Client: My target is a thioredoxin family protein from Pseudomonadota: MTVKVQVISQQPPGGRCNLYAGYAEALARQFGVEAEIVYSETRNAHGEGFPSLWLNGVALQPEDGLILMPADITAALDGMGISGAQVQGLAEALDAPLERMMEQAGKGGG

My starting design is a 73-residue minibinder: NPEIRRNPRLRRFLLRLARFAFDGPDDREFLRQTLAAVRTGEPSPNPSLNRFLARIIPTWHRYDRRHRRRRQQ

The two are predicted to dock like this:
Amino acid sequence: MTVKVQVISQQPPGGRCNLYAGYAEALARQFGVEAEIVYSETRNAHGEGFPSLWLNGVALQPEDGLILMPADITAALDGMGISGAQVQGLAEALDAPLERMMEQAGKGGG
Amino acid sequence: NPEIRRNPRLRRFLLRLARFAFDGPDDREFLRQTLAAVRTGEPSPNPSLNRFLARIIPTWHRYDRRHRRRRQQ
Repeated sequence: MTVKVQVISQQPPGGRCNLYAGYAEALARQFGVEAEIVYSETRNAHGEGFPSLWLNGVALQPEDGLILMPADITAALDGMGISGAQVQGLAEALDAPLERMMEQAGKGGG
Repeated sequence: NPEIRRNPRLRRFLLRLARFAFDGPDDREFLRQTLAAVRTGEPSPNPSLNRFLARIIPTWHRYDRRHRRRRQQ
């Protein structure tokens, strides 16, 4: 099974765009594929006018409506029949870009 | 959320995270609502914000624990 990974980002990329690029990198490494980052100038191209992460042509929607979390991504993969050994270690790999964003957000105060 | 009220480091982090993550023109209302909920520590009338905060706080604890373990940074 081949997983296709794409991030559609607004110009210029913001904090969530960098986060989703990190998710895409972890996914690409997990499945041995290449991730694509596409810059779009139309909000309709990636849903609610925010960056979007696409797996196998399906735009992932965050459960809270605001920001994708690693659990949203693993749940979407599970719904596609991609689970078990195929995603071993993926949850930890997806946490890394989230923690990097949190480090950047917390950098000024400790 | 009483954890936000009791923990100034978490509160400060959430204020910064919200501005970092919701920095686009379509994010203005979400940013306003998030800042208000974090400042007061009260539940938001927006259930998505309450779910977002409930999901991000455990992640912050993992991050905070790792940084304390690593050193006094």

How does it sit?

Consultant: Every structure and binding effect here is computed, not measured. The binder's helix 2 lays Phe13, Leu17 and Phe20 against the target helix around Met101 and Ala105. The following loop meets target Gly14 and Arg16, and helix 3 reaches target Leu66. Helix 4 covers target Leu66, Ile67 and Met102, while its arginines pair with target Asp64, Asp72, Asp95 and Glu99.

Client: What's the verdict on p.Asp27Trp/p.Tyr63Asn?

Consultant: Predicted neutral. In helix 3, binder residue 27 trades a salt bridge with target Arg16 for packing against target Leu66. In helix 4, the shorter Asn63 only grazes target Met102 and Glu103. Gains and losses may cancel.

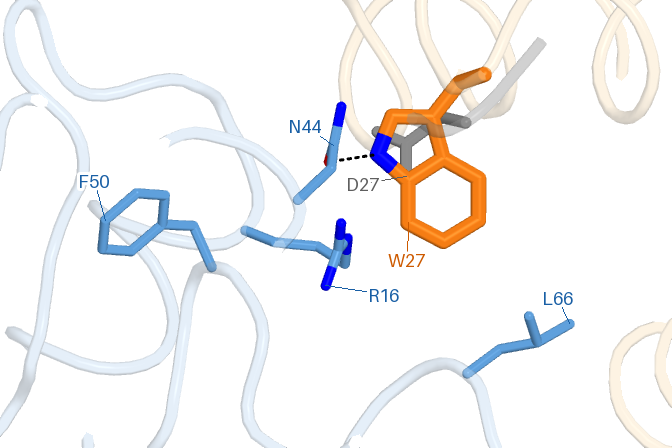
The p.Asp27Trp site, with the old side chain gray, the new one orange, and target residues including Arg16 and Leu66 blue. The close-ups each come from a single predicted structure, whose polar contacts are dashed; the discussion ignores those that don't recur across predictions.

Client: Is p.Phe13Tyr/p.Leu17Lys worth synthesizing for tighter binding?

Consultant: No, it is predicted to bind worse. The original side chains cover target Met101, Met102, Ala105 and Gly106. The mutant cannot be placed reliably, so I can only infer that this nonpolar patch disfavors the added charge or hydroxyl.

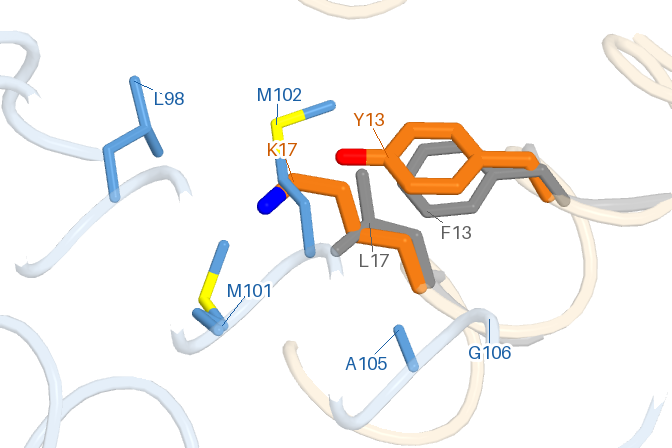
The p.Phe13Tyr/p.Leu17Lys mutant laid onto the earlier pose, beside target Met101, Met102 and Ala105.

Client: Is the binder worse after p.Phe22Met/p.Arg62Lys?

Consultant: No, predicted binding is about the same. The binder's loop residue Met22 keeps target Leu66 but loses target Arg16. In helix 4, Lys62 preserves the positive charge and the salt bridge to target Asp95.

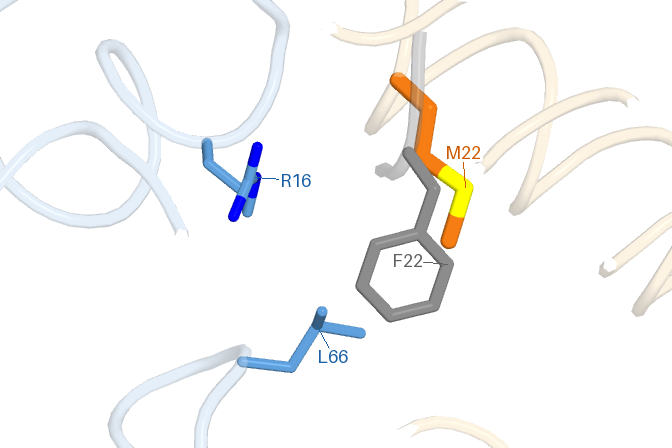
The p.Phe22Met site with target Arg16 and Leu66.

Client: Your verdict on p.Phe30Leu/p.Trp60Phe?

Consultant: Neutral, as modelled, so the start remains the best design so far. Binder Leu30 still offers target Leu66 a hydrophobic partner, while the smaller Phe60 in helix 4 only brushes target Met102, which tryptophan rests against.

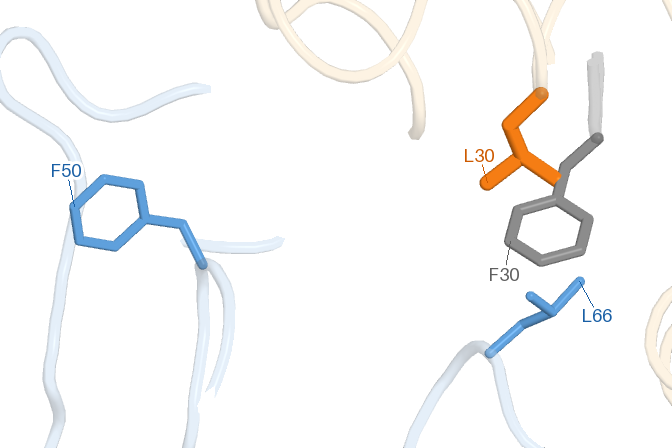
The p.Phe30Leu site with target Phe50 and Leu66.

Client: Would p.Phe20Ile/p.Phe30Ile be worth making?

Consultant: Yes, likely: predicted binding improves, and both mutations carry forward. Binder Ile20 keeps target Met101 and Gln104, adds Ala105, and forms a backbone hydrogen bond with target Gly15. Binder Ile30 retains target Leu66, and binder Tyr63 gains a hydrogen bond to target Asp95. Less bulk may let the backbones approach, though neither mutation is tested alone.

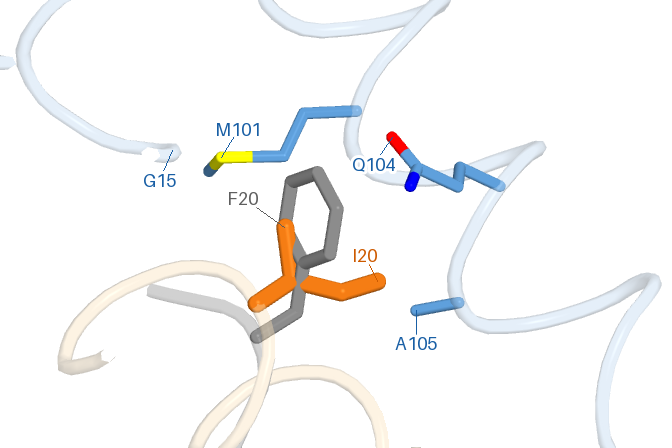
The p.Phe20Ile site with target Gly15, Met101, Gln104 and Ala105.

Client: Does p.Leu17Met/p.Arg55Tyr bind worse than the best design so far?

Consultant: Yes, it is expected to. Binder Met17 adds contact with target Met102. In helix 4, Tyr55 keeps target Met69 and hydrogen-bonds to the backbone of target Ala71, but gives up salt bridges to target Glu63, Asp64 and Asp72. Losing the charge beside that acidic cluster plausibly outweighs the gains.

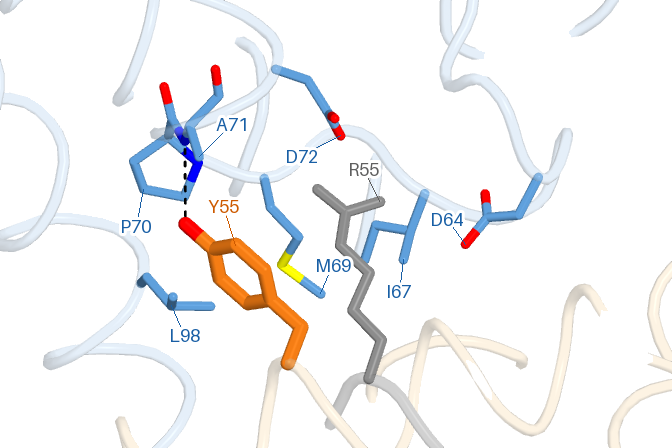
The p.Arg55Tyr site with target Asp64, Met69, Ala71 and Asp72.

Client: How do you judge p.Gly24Ser/p.Tyr63Leu?

Consultant: Neutral in the predictions. Ser24 in the binder's loop turns a faint contact with target Gln10 into a hydrogen bond. Binder Leu63 stays against target Glu99 and Met102 but has no hydroxyl for target Asp95, so the effects may offset.

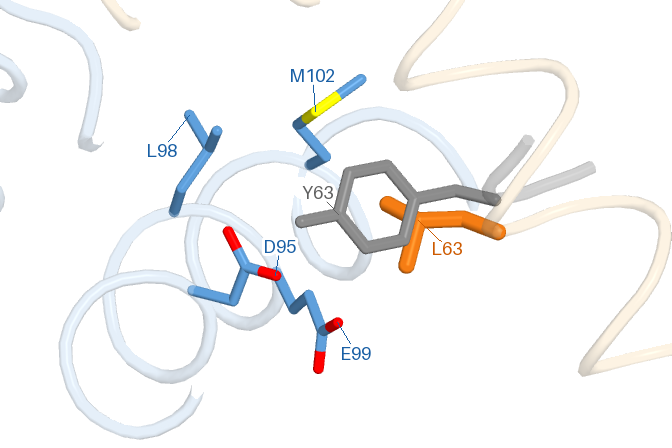
The p.Tyr63Leu site with target Asp95, Glu99 and Met102.

Client: Should I synthesize p.Asp23Ser for tighter binding?

Consultant: Probably yes: it is predicted to bind better, and it carries forward. Binder Ser23 keeps the hydrogen bond to target Gly15's backbone while dropping contact with Gly14. Nearby, binder Ala21 now bonds backbone to backbone with target Arg16, and binder Pro25 meets target Gln10. A small, uncharged residue seems to help the loop settle.

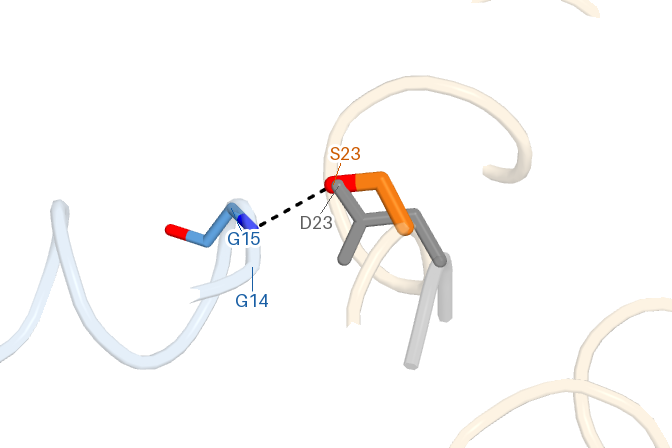
The p.Asp23Ser site with target Gly14 and Gly15.

Client: Is binding worse after p.Ala21Leu/p.Gly24Ser?

Consultant: Yes, computed binding is worse. Binder Leu21, ending helix 2, adds packing against target Arg16, Ile67 and Met101, and binder Ser24 bonds to target Gln10. However, binder Pro25 loses target Gln10 and Pro12, and binder Asp26 loses its bond to that glutamine. Since Ser24 also appears in a neutral mutant, I suspect leucine's bulk shifts the loop.

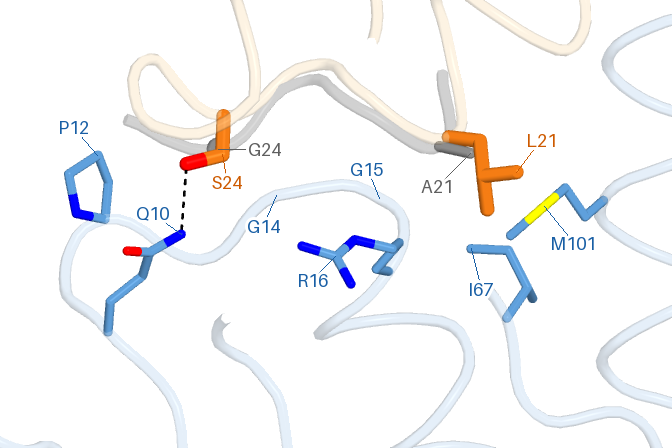
The p.Ala21Leu/p.Gly24Ser sites with target Gln10, Arg16, Ile67 and Met101.

Client: Verdict on p.Ile20Arg/p.Trp60Tyr?

Consultant: Predicted detrimental. Binder Arg20 keeps the backbone bond to target Gly15 but loses target Met101, while binder residue 60 hardly reaches target Met102 either way. The lost hydrophobic contact is the likelier cause.

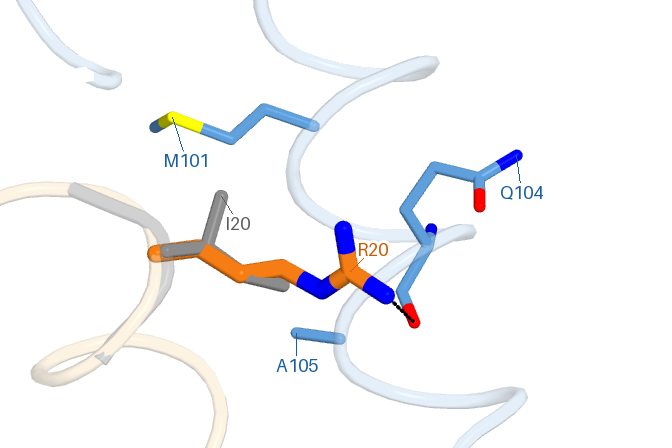
The p.Ile20Arg site with target Met101, Gln104 and Ala105.

Client: Is p.Leu17Phe worth making?

Consultant: Probably not; predicted binding looks unchanged. The larger ring adds target Ile67 and Met102, but binder Ile56 loses that methionine and binder Phe13 loses target Gly106. Packing appears merely redistributed.

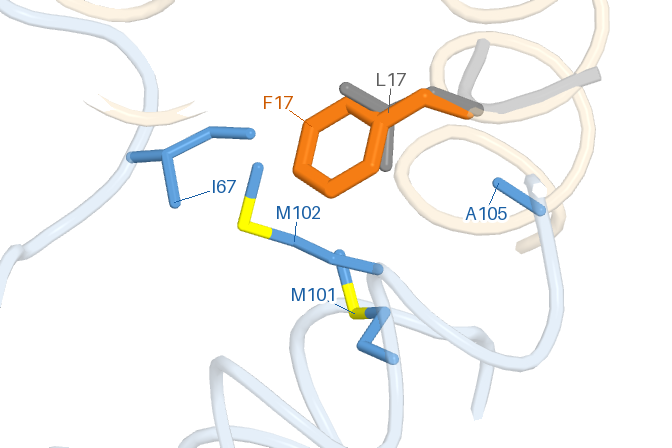
The p.Leu17Phe site with target Ile67, Met101, Met102 and Ala105.

Client: Is p.Arg55Ser/p.Tyr63Glu worse than the best design so far?

Consultant: Yes, it is predicted to bind far worse. Beforehand, binder Arg55 pairs with target Asp72, and binder Tyr63 bonds to target Asp95. The mutant has no dependable placement, but removing a positive charge and adding a negative one plausibly clashes with this acidic surface.

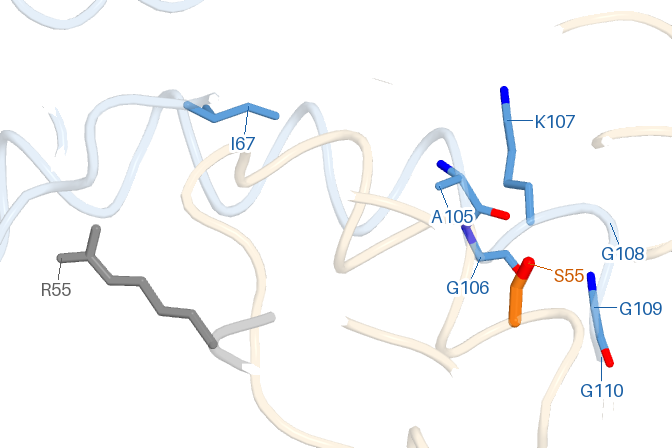
The p.Arg55Ser site with the mutant laid onto the earlier pose, showing target Ile67 and Ala105 through Gly110.

Client: What's your call on p.Ser23Asn/p.Arg70Gly?

Consultant: Strongly detrimental, by prediction. Binder Asn23 keeps the bond to target Gly15 and touches Gly14, as aspartate does, while binder Ala21 reverts to its earlier bonding with target Arg16. Binder Gly70 loses a salt bridge to target Glu103 and may loosen helix 4. Either mutation could contribute.

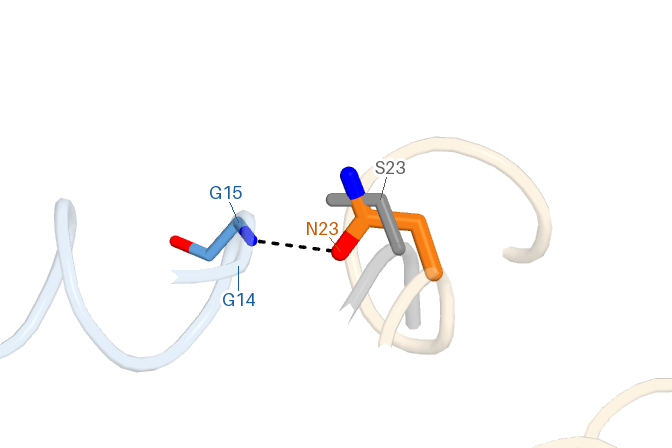
The p.Ser23Asn site with target Gly14 and Gly15.

Client: Does p.Arg55Val merit synthesis?

Consultant: No, expect weaker binding. Binder Val55 still touches target Met69 but cannot form the salt bridge to target Asp72. This single mutation suggests that nonpolar contact alone cannot replace arginine's charge and reach.

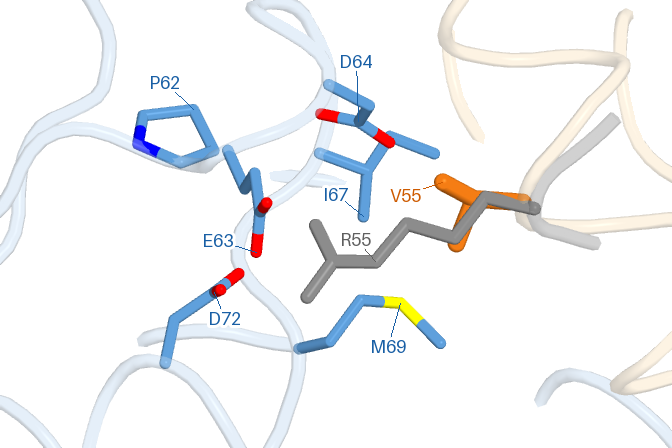
The p.Arg55Val site with target Asp64, Met69 and Asp72.

Client: Does p.Phe52Met make it a worse binder?

Consultant: No, modelled binding is about the same. In helix 4, Met52 covers target Leu66 and Ile67 as phenylalanine does, suggesting that hydrophobicity matters more here than a ring.

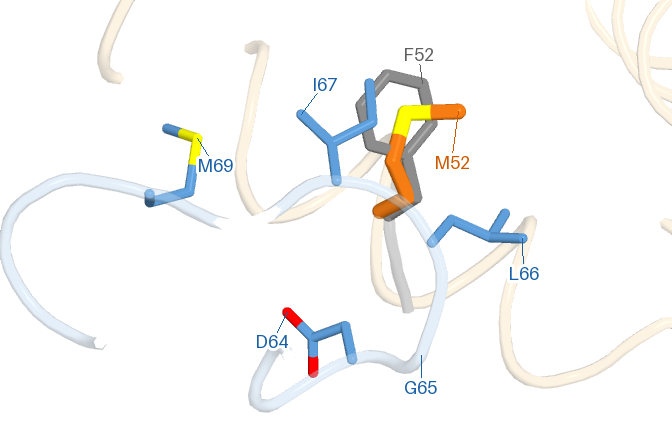
The p.Phe52Met site with target Leu66 and Ile67.

Client: And the verdict on p.Leu49Val/p.Thr59Arg?

Consultant: Predicted beneficial, and both helix 4 mutations carry forward. Binder Val49 largely withdraws from target Leu66. Binder Arg59 keeps target Met102, adds Leu98, and forms salt bridges with target Asp95 and Glu99. Arginine's nonpolar stem and charged tip seem well matched to that mixed surface, although its effect isn't isolated.

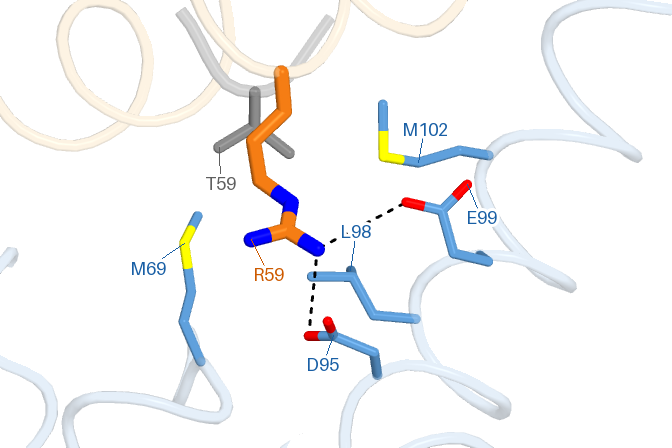
The p.Thr59Arg site with target Asp95, Leu98, Glu99 and Met102.

Client: Is p.Leu17Tyr/p.Phe52Arg worth synthesizing?

Consultant: No, predicted binding is far worse. Binder Tyr17 keeps target Met101 but loses Ala105. Binder Arg52 retains its neighbors and gains a salt bridge to target Asp64, while binder Asp26 and Asp27 lose their bonds to target Gln10. Burying polar groups against nonpolar patches may cost more than the bridge returns.

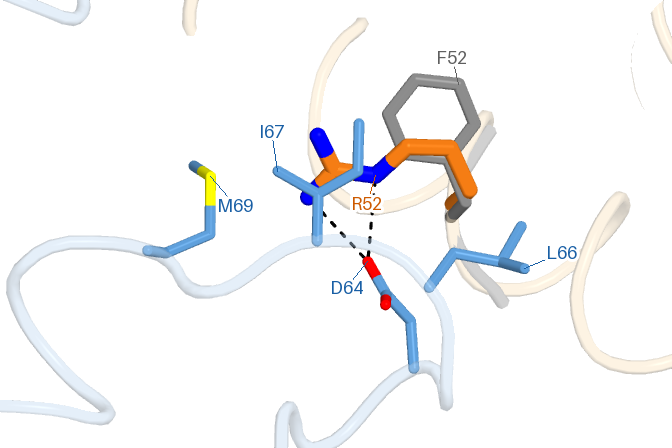
The p.Phe52Arg site with target Asp64, Leu66, Ile67 and Met69.

Client: Which design is best overall?

Consultant: The one carrying p.Phe20Ile/p.Asp23Ser/p.Phe30Ile/p.Leu49Val/p.Thr59Arg. It is predicted to bind far better than the start, with a confidently modelled interface. Its sequence is: NPEIRRNPRLRRFLLRLARIAFSGPDDREILRQTLAAVRTGEPSPNPSVNRFLARIIPRWHRYDRRHRRRRQQ

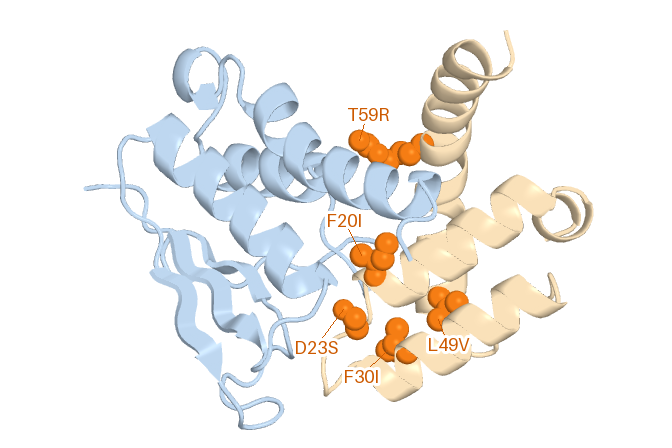
The final complex, with the target pale blue, the binder pale orange, and side chains that differ from the start as orange spheres.

Client: What does this target want from a binder?

Consultant: The predictions favor a hydrophobic center flanked by positive charge. Binder positions 13, 17 and 20 suit nonpolar side chains against target Met101, Met102 and Ala105, as do binder positions 22, 30 and 52 around target Leu66. Several hydrophobic swaps are tolerated there. Arginines at binder positions 55 and 59 reach the target's acidic patches around Asp72 and Asp95. Small residues, binder Ala21 and Ser23, suit the close approach to the backbone of target Gly15 and Arg16.

The predictions disfavor polar or charged groups in the center, extra bulk at binder positions 21 and 23, and losing binder Arg55, though much of that evidence comes from paired mutations.